# Mutating a nanobody against a ChsH2 OB-fold protein

The target is a ChsH2 C-terminal OB-fold domain-containing protein from Betaproteobacteria, or possibly one domain of it: MYVAPYPLWSPEPDAGLLASRAADTGELIFPAFPDASPLAARHAPVALPSIGEVYSFTVIHPTAKSGLAPYALGYVDLPGPVRIFGRLQGKARPAIGERYRAVPDEQFGYVFEAVEGASA

The starting binder is a 120-residue nanobody: DVQLVESGGGLVQPGGSLRLSCAASGDTFNIRYMGWYRQAPGKQRELVATISSFGSIYYADSVKGRFTISRDNAKNTVYLQMNSLRPEDTAVYYCNAVVERSIFDNTRYWGQGTLVTVSS

This is the structural model for those sequences.
């Protein structure tokens, strides 16, 4: 089970990964700053849009003895952009530029699921 | 460095339309994202729309269906067509470009802003 020091996700209905938005520039930083951070005073929490595009990835091929299926890891750019590392699921092989949605995950806190079609 | 020049702002009545333009010049080779932010008085700058070099488009929920972003790659120019304008769309609109130098090193450039006022 992944345990974060602060919630990774905004509450519903506006569920999304939480970032800090800089008051002066509007730039976004993930993960959001904890309230105790000196930086929190100049930032506001904001839920990120959940659909982004793959920047880069790799597919891990565990040994045959492990019995584990291949899986993908990579970076997804959520709008902003904010570049976030995570597990890529829903297709055997991702492609750079392809659309993925951040979704909650009990093991990893979040994963990225492939979005069918050109836009979601 | 990248220079961004916005145009197209002005005063318009509710329900009206405006088209913003942003031309990029200088070291435009590695522009990964172009887009629009806006900042109303006393509020934080917020993301309005982006378009990636792969053509992926994002709109903030508040403008979806009313605004359209497009890009002319030959001119390194991005456009924001704003229809059905509302008083809450009143803000300084900033063009931005994100130049990628490496996977972990992005530089964000901003234009000077163009004022859009929606008022009777």
């Amino acid at each position: 089970m992944y345990v974060a020091p602060y919630p990774l996700w905004s509450p519903e209905p506006d569920a999304g990964l939480l970032a800090s938005r800089a008051a002066d520039t509007g730039e976004l930083i993930f993960p959001a700053f904890p309230d105790a951070s000196p930086l929190a005073a100049r930032h506001a929490p904001v839920a990120l849009p959940s659909i982004g595009e793959v920047y880069s990835f790799t597919v891990i091929h565990p040994t045959a003895k492990s019995g584990l299926a291949p899986y993908a890891l990579g970076y997804v750019d959520l709008p902003g952009p904010v570049r976030i590392f995570g597990r890529l699921q829903g297709k055997a092989r991702p492609a750079i530029g392809e659309r993925y949605r951040a979704v909650p995950d009990e093991q990893f806190g979040y994963v990225f699921e492939a979005v069918e079609g050109a836009s979601a | 460095d990248v220079q961004l020049v916005e145009s197209g702002g002005g005063l318009v009545q509710p329900g009206g339309s405006l088209r913003l333009s942003c031309a990029a010049s200088g070291d435009t080779f590695n522009i990964r994202y172009m887009g629009w932010y806006r900042q109303a008085p006393g509020k934080q700058r917020e993301l309005v729309a982006t378009i990636s070099s792969f053509g992926s488009i994002y709109y903030a929920d508040s403008v979806k269906g009313r605004f359209t972003i497009s890009r002319d790659n030959a001119k390194n120019t991005v456009y924001l067509q704003m229809n059905s304008l509302r008083p809450e769309d009143t803000a300084v609109y900033y063009c931005n470009a994100v130049v990628e130098r490496s996977i972990f090193d992005n530089t964000r450039y901003w234009g000077q802003g163009t004022l859009v006022t929606v008022s009777s």

The target site combines strand residues, including Glu53, Tyr55, Tyr75, Asp77 and Arg83, with a loop running through Pro79, Gly80 and Pro81. The nanobody reaches it with its framework and all three CDR loops. Numbering is sequential along each chain and follows no antibody scheme.

All structures and outcomes here are computed, and none has been confirmed by experiment. Each variant is made from the current lead, the best design so far, and is compared with it.

## Phe54 to Leu

Binder Phe54, in CDR2, rests against target Glu53, Ile96 and Gly97. Replacing it with leucine is expected to help, and this variant becomes the current lead. Leu54 touches only Glu53, so the contacts do not explain the gain.

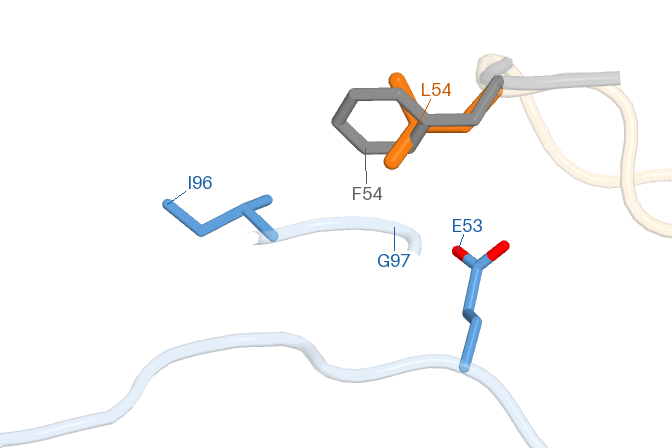
Binder Phe54 (gray) and its replacement Leu (orange) are shown with target Glu53, Ile96 and Gly97 (blue). Each close-up shows one of several predicted models, with close polar atoms joined by dashes; the text goes by what most predictions agree on, which may be fewer bonds.

## Tyr33 to His

In CDR1, binder Tyr33 hydrogen-bonds to target Asp77 and lies against Asp77 and Pro81. The histidine variant underperforms badly in silico and is dropped. Its placement on the target is uncertain, but a smaller, more polar ring may cover this surface poorly.

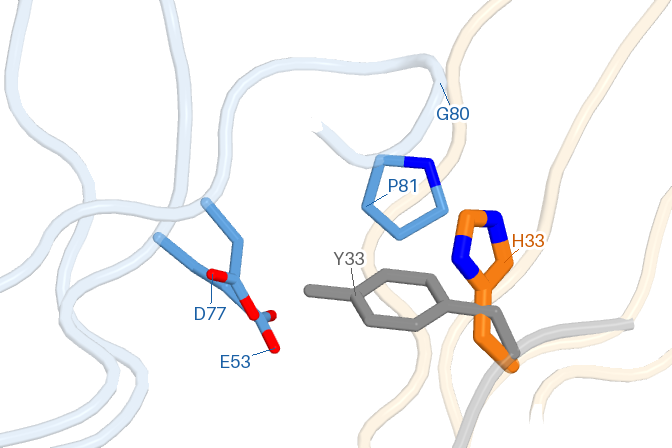
Tyr33 to His is overlaid on the earlier pose, with target Glu53, Asp77, Gly80 and Pro81.

## Leu54 to Arg

Binder Leu54 contacts target Glu53. Arginine here is expected to hurt, so leucine stays. No reliable binding geometry emerges. Although arginine could in principle pair with the glutamate, the position may prefer an uncharged packing surface.

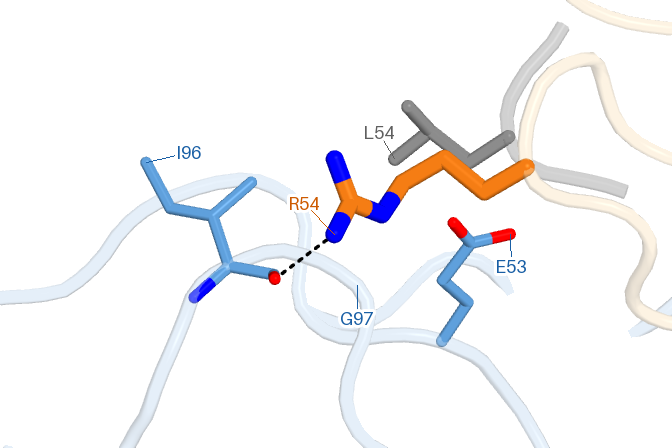
Leu54 to Arg is shown with target Glu53, Ile96 and Gly97.

## Ser56 to Ile

The binder's Ser56, in CDR2, hydrogen-bonds to target Glu53. With isoleucine, the design underperforms by a wide margin in silico, and serine is kept. The docking is unresolved, but isoleucine lacks a hydroxyl and probably crowds the carboxylate with a branched hydrocarbon.

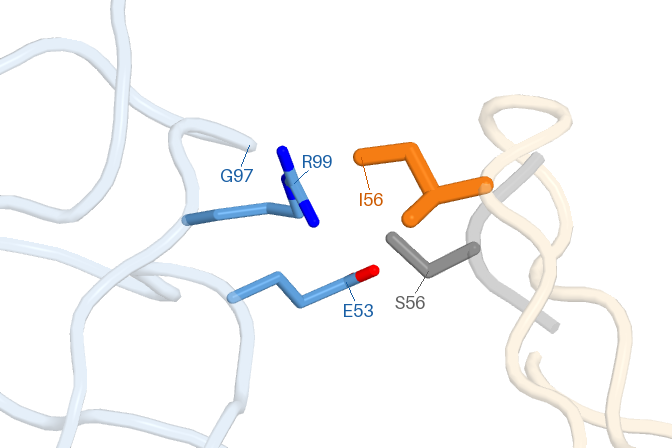
Binder Ser56 to Ile is shown with target Glu53, Gly97 and Arg99.

## Ser102 to Thr

Binder Ser102, in CDR3, only grazes target Arg83. Threonine is expected to hurt and is not adopted. The variant has no dependable pose, and so marginal a contact offers little explanation.

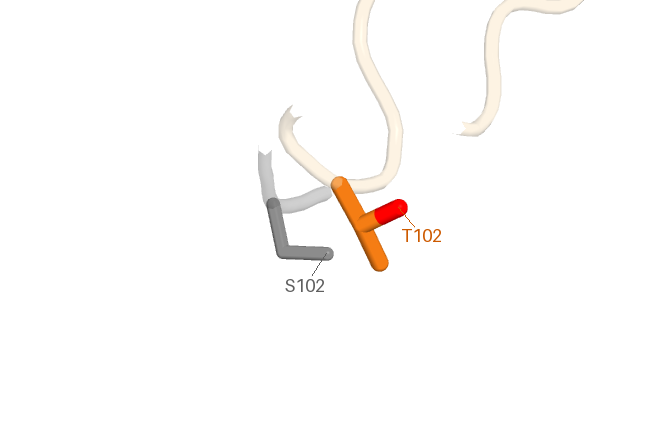
Ser102 to Thr is shown, with no target residue near enough to draw.

## Tyr33 to Ala, Ser52 to Tyr and Arg108 to Tyr

Binder Tyr33 engages target Asp77 and Pro81, CDR2 Ser52 hydrogen-bonds to target Glu53, and CDR3 Arg108 hydrogen-bonds to the target's Gly80 backbone. Together, these mutations are expected to hurt severely, leaving the current lead unchanged. The complex cannot be modelled with confidence. Lost packing at 33, added bulk at 52 and lost charge at 108 could each contribute.

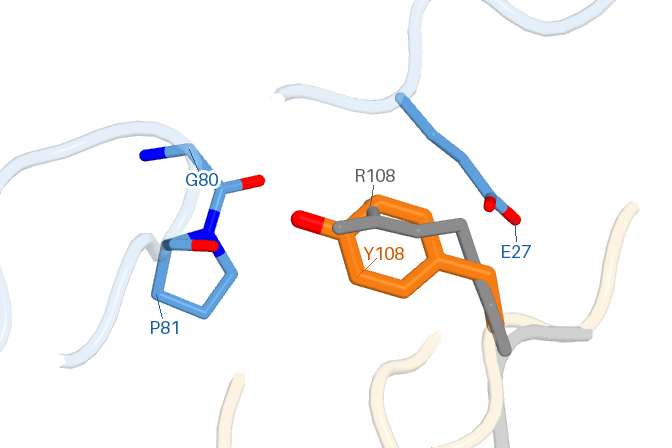
Arg108 to Tyr is overlaid on the earlier pose, with target Glu27, Gly80 and Pro81.

## Ser56 to Thr, Ile103 to Phe and Arg108 to Tyr

Binder Ser56 bonds to target Glu53, and binder Arg108 to the target's Gly80 backbone. In CDR3, Ile103 nestles against target Tyr55 and Tyr75 while its backbone hydrogen-bonds to target Arg83. The combination underperforms in silico and is set aside. Its pose is again uncertain. Arg108 to Tyr recurs from the previous variant, but is never tested alone and cannot be assigned the blame.

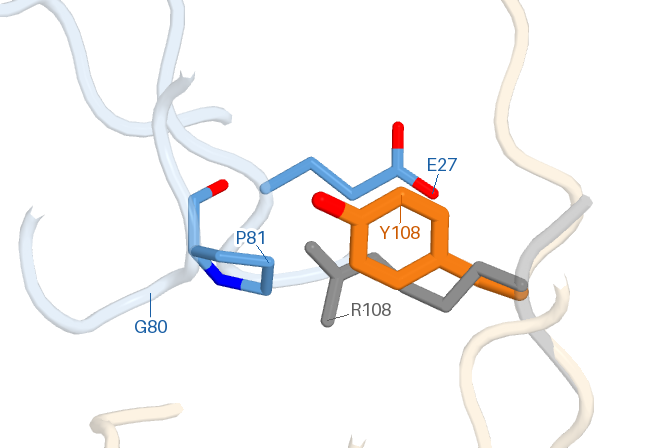
This variant's Arg108 to Tyr is placed on the earlier pose, beside target Glu27, Gly80 and Pro81.

## Phe104 to Tyr

Binder Phe104, in CDR3, leans on target Tyr75. Adding a hydroxyl is expected to hurt greatly, so phenylalanine remains. No trustworthy pose shows why, though the ring tip may lack room or a partner for a polar group.

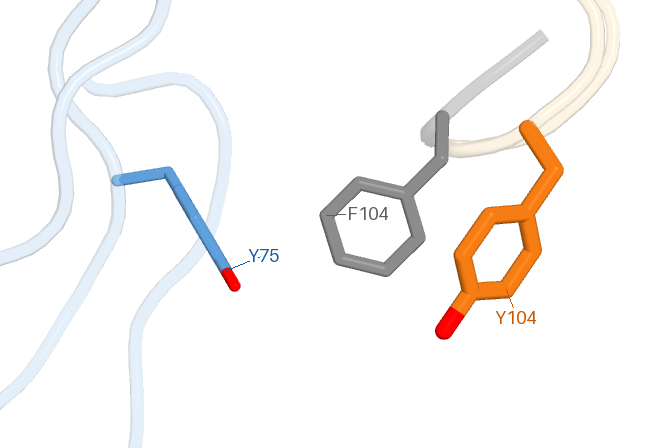
Phe104 to Tyr is overlaid on the earlier pose, with target Tyr75.

## Tyr33 to Trp, Ile103 to Tyr and Asn106 to Asp

Binder Tyr33 contacts target Asp77 and Pro81, and binder Ile103 contacts target Tyr55, Tyr75 and Arg83. Asn106, in CDR3, has no consistent partner. This variant strongly outperforms the current lead in silico and replaces it, carrying all three mutations forward.

Trp33 gives up the Asp77 hydrogen bond and spreads over target Glu53, Pro79 and Pro81. Tyr103 lies against target Tyr55 and Ser56, hydrogen-bonding to the latter. Asp106 forms a salt bridge with target Arg83, while binder Glu100 loses its own bridge to that residue. Elsewhere, binder Gln44 gains a hydrogen bond to target Arg21, binder Thr50 meets target Pro79, and the binder's Phe104 backbone bonds to target Tyr55.

Broader aromatic packing and a new charge pair are plausible causes, but their shares cannot be separated here.

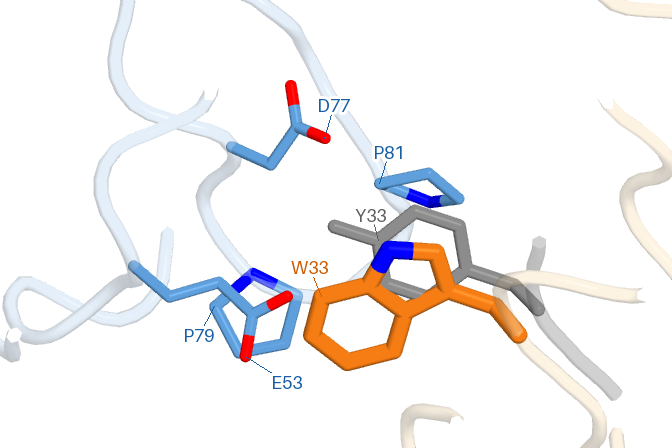
Tyr33 to Trp is shown with target Glu53, Asp77, Pro79 and Pro81.

## Tyr103 to Ser

Binder Tyr103 covers target Tyr55 and Ser56 and hydrogen-bonds to that serine. Shrinking it is expected to hurt, and tyrosine is retained. Ser103 touches and hydrogen-bonds to target Tyr55, and its backbone bonds to target Arg83. However, neighboring Phe104 loses both its packing and its backbone bond with Tyr55. Tyr103 therefore seems to matter partly by positioning the loop.

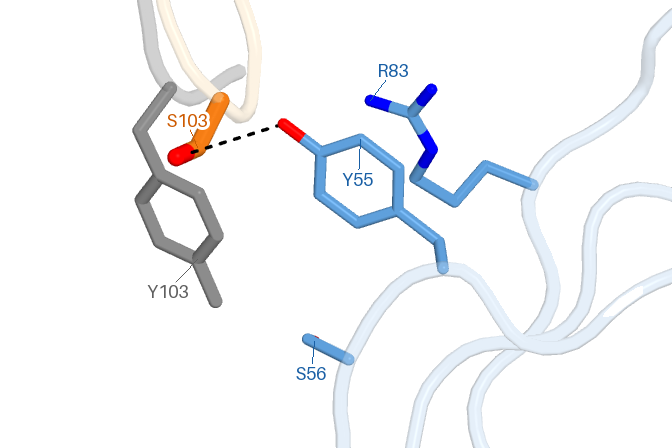
Tyr103 to Ser is shown with target Tyr55, Ser56 and Arg83.

## Ser52 to His

Binder Ser52 donates a hydrogen bond to target Glu53. In silico, the histidine variant underperforms heavily and is discarded. It finds no well-defined position on the target. Histidine can also donate a hydrogen bond, so size is a likely problem, as it may have been for tyrosine here.

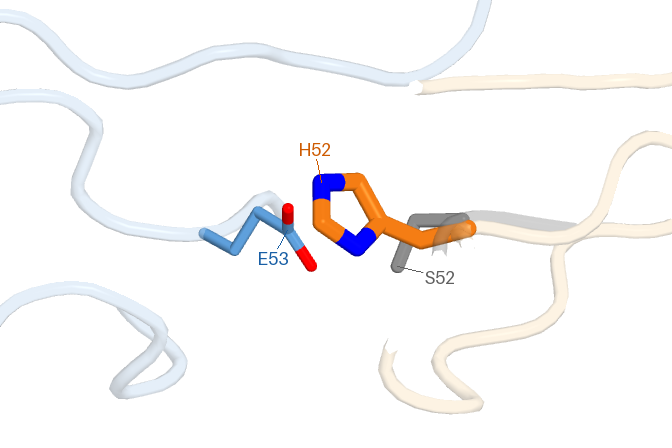
Ser52 to His is overlaid on the earlier pose, with target Glu53.

## Leu54 to Tyr

Binder Leu54 still touches only target Glu53. The tyrosine variant outperforms in silico and becomes the current lead. Tyr54 keeps that contact and also reaches target Ile96 and Gly97.

Packing alone is an incomplete explanation, because Phe54 reached the same residues and ranked below leucine. The hydroxyl may suit this partly polar spot, or the intervening mutations may have changed how a ring fits.

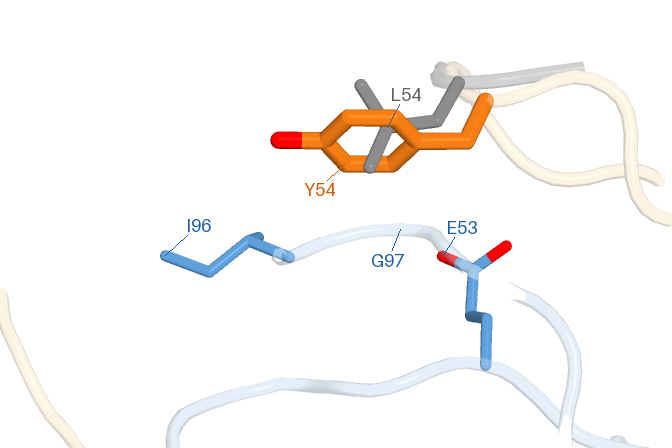
Leu54 to Tyr is shown with target Glu53, Ile96 and Gly97.

## Arg32 to Thr, Tyr58 to Lys and Asp106 to Ala

In CDR1, binder Arg32 forms salt bridges with target Glu53 and Asp77 and rests on Tyr55, though it lies near the like-charged Arg83. Binder Tyr58, in CDR2, sits against target Pro49 and Pro79, and binder Asp106 pairs with target Arg83. Changing all three is expected to hurt substantially, and the current lead stands. No credible pose results. Removing charge pairs and an aromatic contact at once probably costs too much.

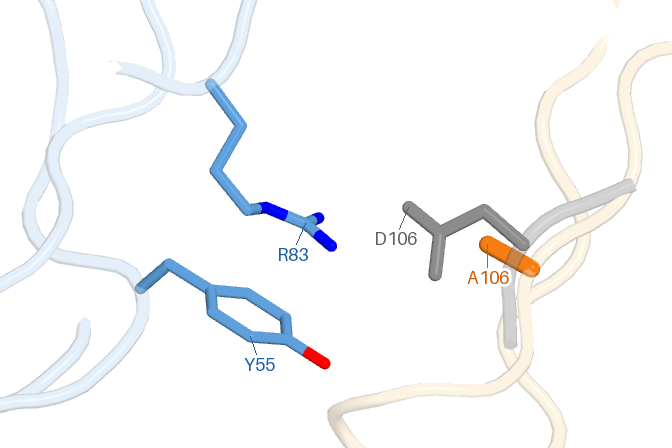
Asp106 to Ala is overlaid on the earlier pose, with target Tyr55 and Arg83.

## Arg32 to His, Thr50 to Ala and Phe104 to Leu

Binder Arg32 bridges target Glu53 and Asp77, and CDR2 Thr50 touches target Pro79. Binder Phe104 contacts target Tyr55, Tyr75 and Arg83, with a backbone bond to Tyr55. This set underperforms in silico and is not kept.

His32 makes only a hydrogen bond to Glu53, Ala50 has no steady contact, and Leu104 keeps the tyrosine contacts but loses Arg83. Binder Trp33 trades its Pro79 packing for a hydrogen bond to Asp77, and binder Arg108 gains one to the target's Pro81 backbone. These additions apparently do not offset the lost salt bridges and packing.

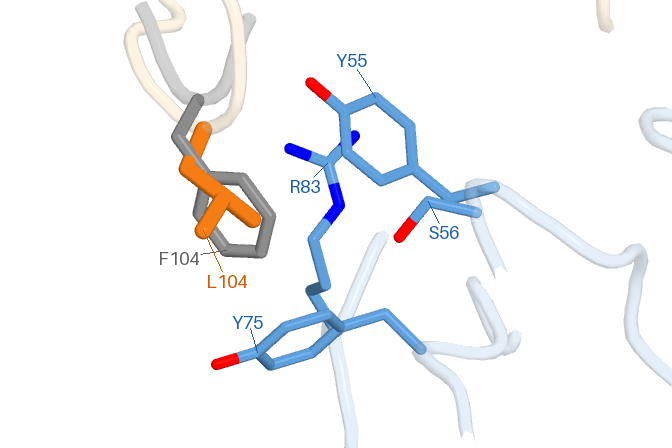
Phe104 to Leu is shown with target Tyr55, Ser56, Tyr75 and Arg83.

## Tyr58 to Glu

Binder Tyr58 lies across target Pro49 and Pro79. Glutamate is expected to hurt considerably, so tyrosine stays. Glu58 still touches both prolines, but a carboxylate is probably a poor match for their nonpolar rings. Other packing also disappears: binder Tyr37, Gln44 and Tyr54 lose target Gly26, Ala23 and Ile96, respectively.

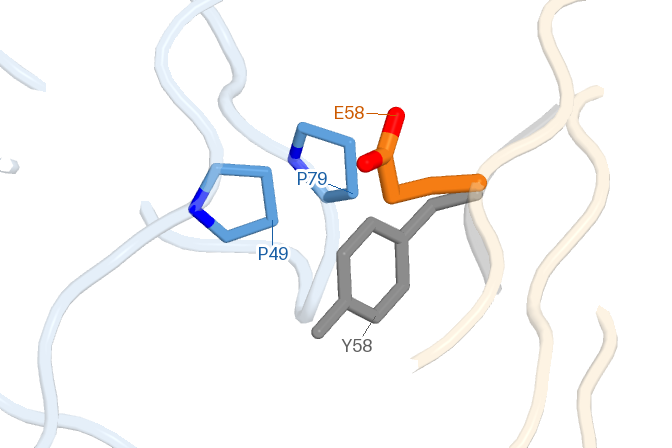
Tyr58 to Glu is shown with target Pro49 and Pro79.

## Tyr103 to Met, Phe104 to Tyr and Asp106 to Glu

Binder Tyr103 engages target Tyr55 and Ser56, binder Phe104 contacts target Tyr55, Tyr75 and Arg83, and binder Asp106 pairs with Arg83. The variant underperforms sharply in silico and is rejected.

Met103 sits against Tyr55 and Tyr75 with a backbone bond to Arg83, and binder Glu106 and Glu100 both bridge to Arg83. Tyr104, however, has no lasting contact. Binder Arg108 gains a bond to the target's Pro81 backbone but loses its salt bridge to Glu27, and binder Tyr37 and Gln44 lose packing on target Gly26 and Ala23. Tyr104 is a likely contributor, since that mutation alone fared badly in an earlier lead.

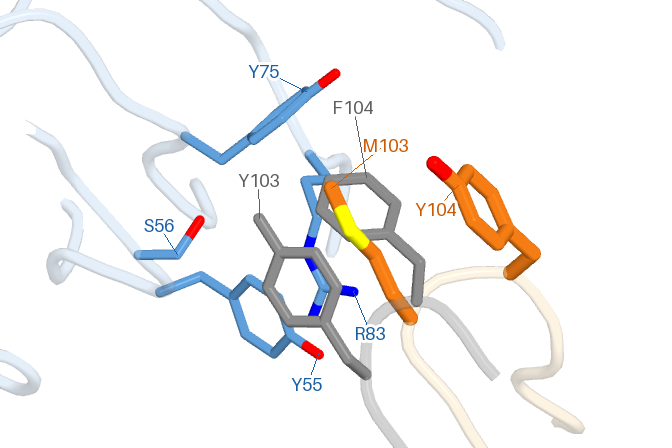
Tyr103 to Met and Phe104 to Tyr are shown with target Tyr55, Ser56, Tyr75 and Arg83.

## The resulting design

The best design overall is the Leu54 to Tyr variant: DVQLVESGGGLVQPGGSLRLSCAASGDTFNIRWMGWYRQAPGKQRELVATISSYGSIYYADSVKGRFTISRDNAKNTVYLQMNSLRPEDTAVYYCNAVVERSYFDDTRYWGQGTLVTVSS

Relative to the start, it carries Tyr33 to Trp, Phe54 to Tyr, Ile103 to Tyr and Asn106 to Asp. It far outperforms the starting nanobody in silico, although its predicted interface is only moderately confident.

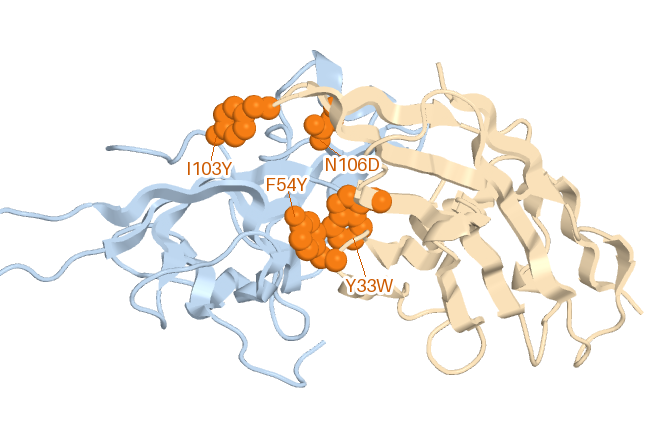
The final complex shows the target in pale blue, the binder in pale orange and side chains that differ from the start as orange spheres.

## What this target wants from a binder

The predictions favor large aromatic side chains over the target's prolines: binder Trp33 on Pro79 and Pro81, and binder Tyr58 on Pro49 and Pro79. Around target Tyr55 and Tyr75, they favor Tyr103 followed by Phe104. Near target Glu53, they favor small hydroxyl donors at binder positions 52 and 56 and an uncharged residue at 54, with tyrosine preferred over leucine in the final background.

The best model also pairs binder Arg32 with target Glu53 and Asp77, Asp106 with target Arg83, and Arg108 with target Glu27, although none of these binder positions is varied alone.

The predictions disfavor histidine at binder position 33, bulk at 52 or 56, arginine at 54, glutamate at 58 and serine at 103. Even small additions, a methyl at 102 or a hydroxyl at 104, are expected to hurt.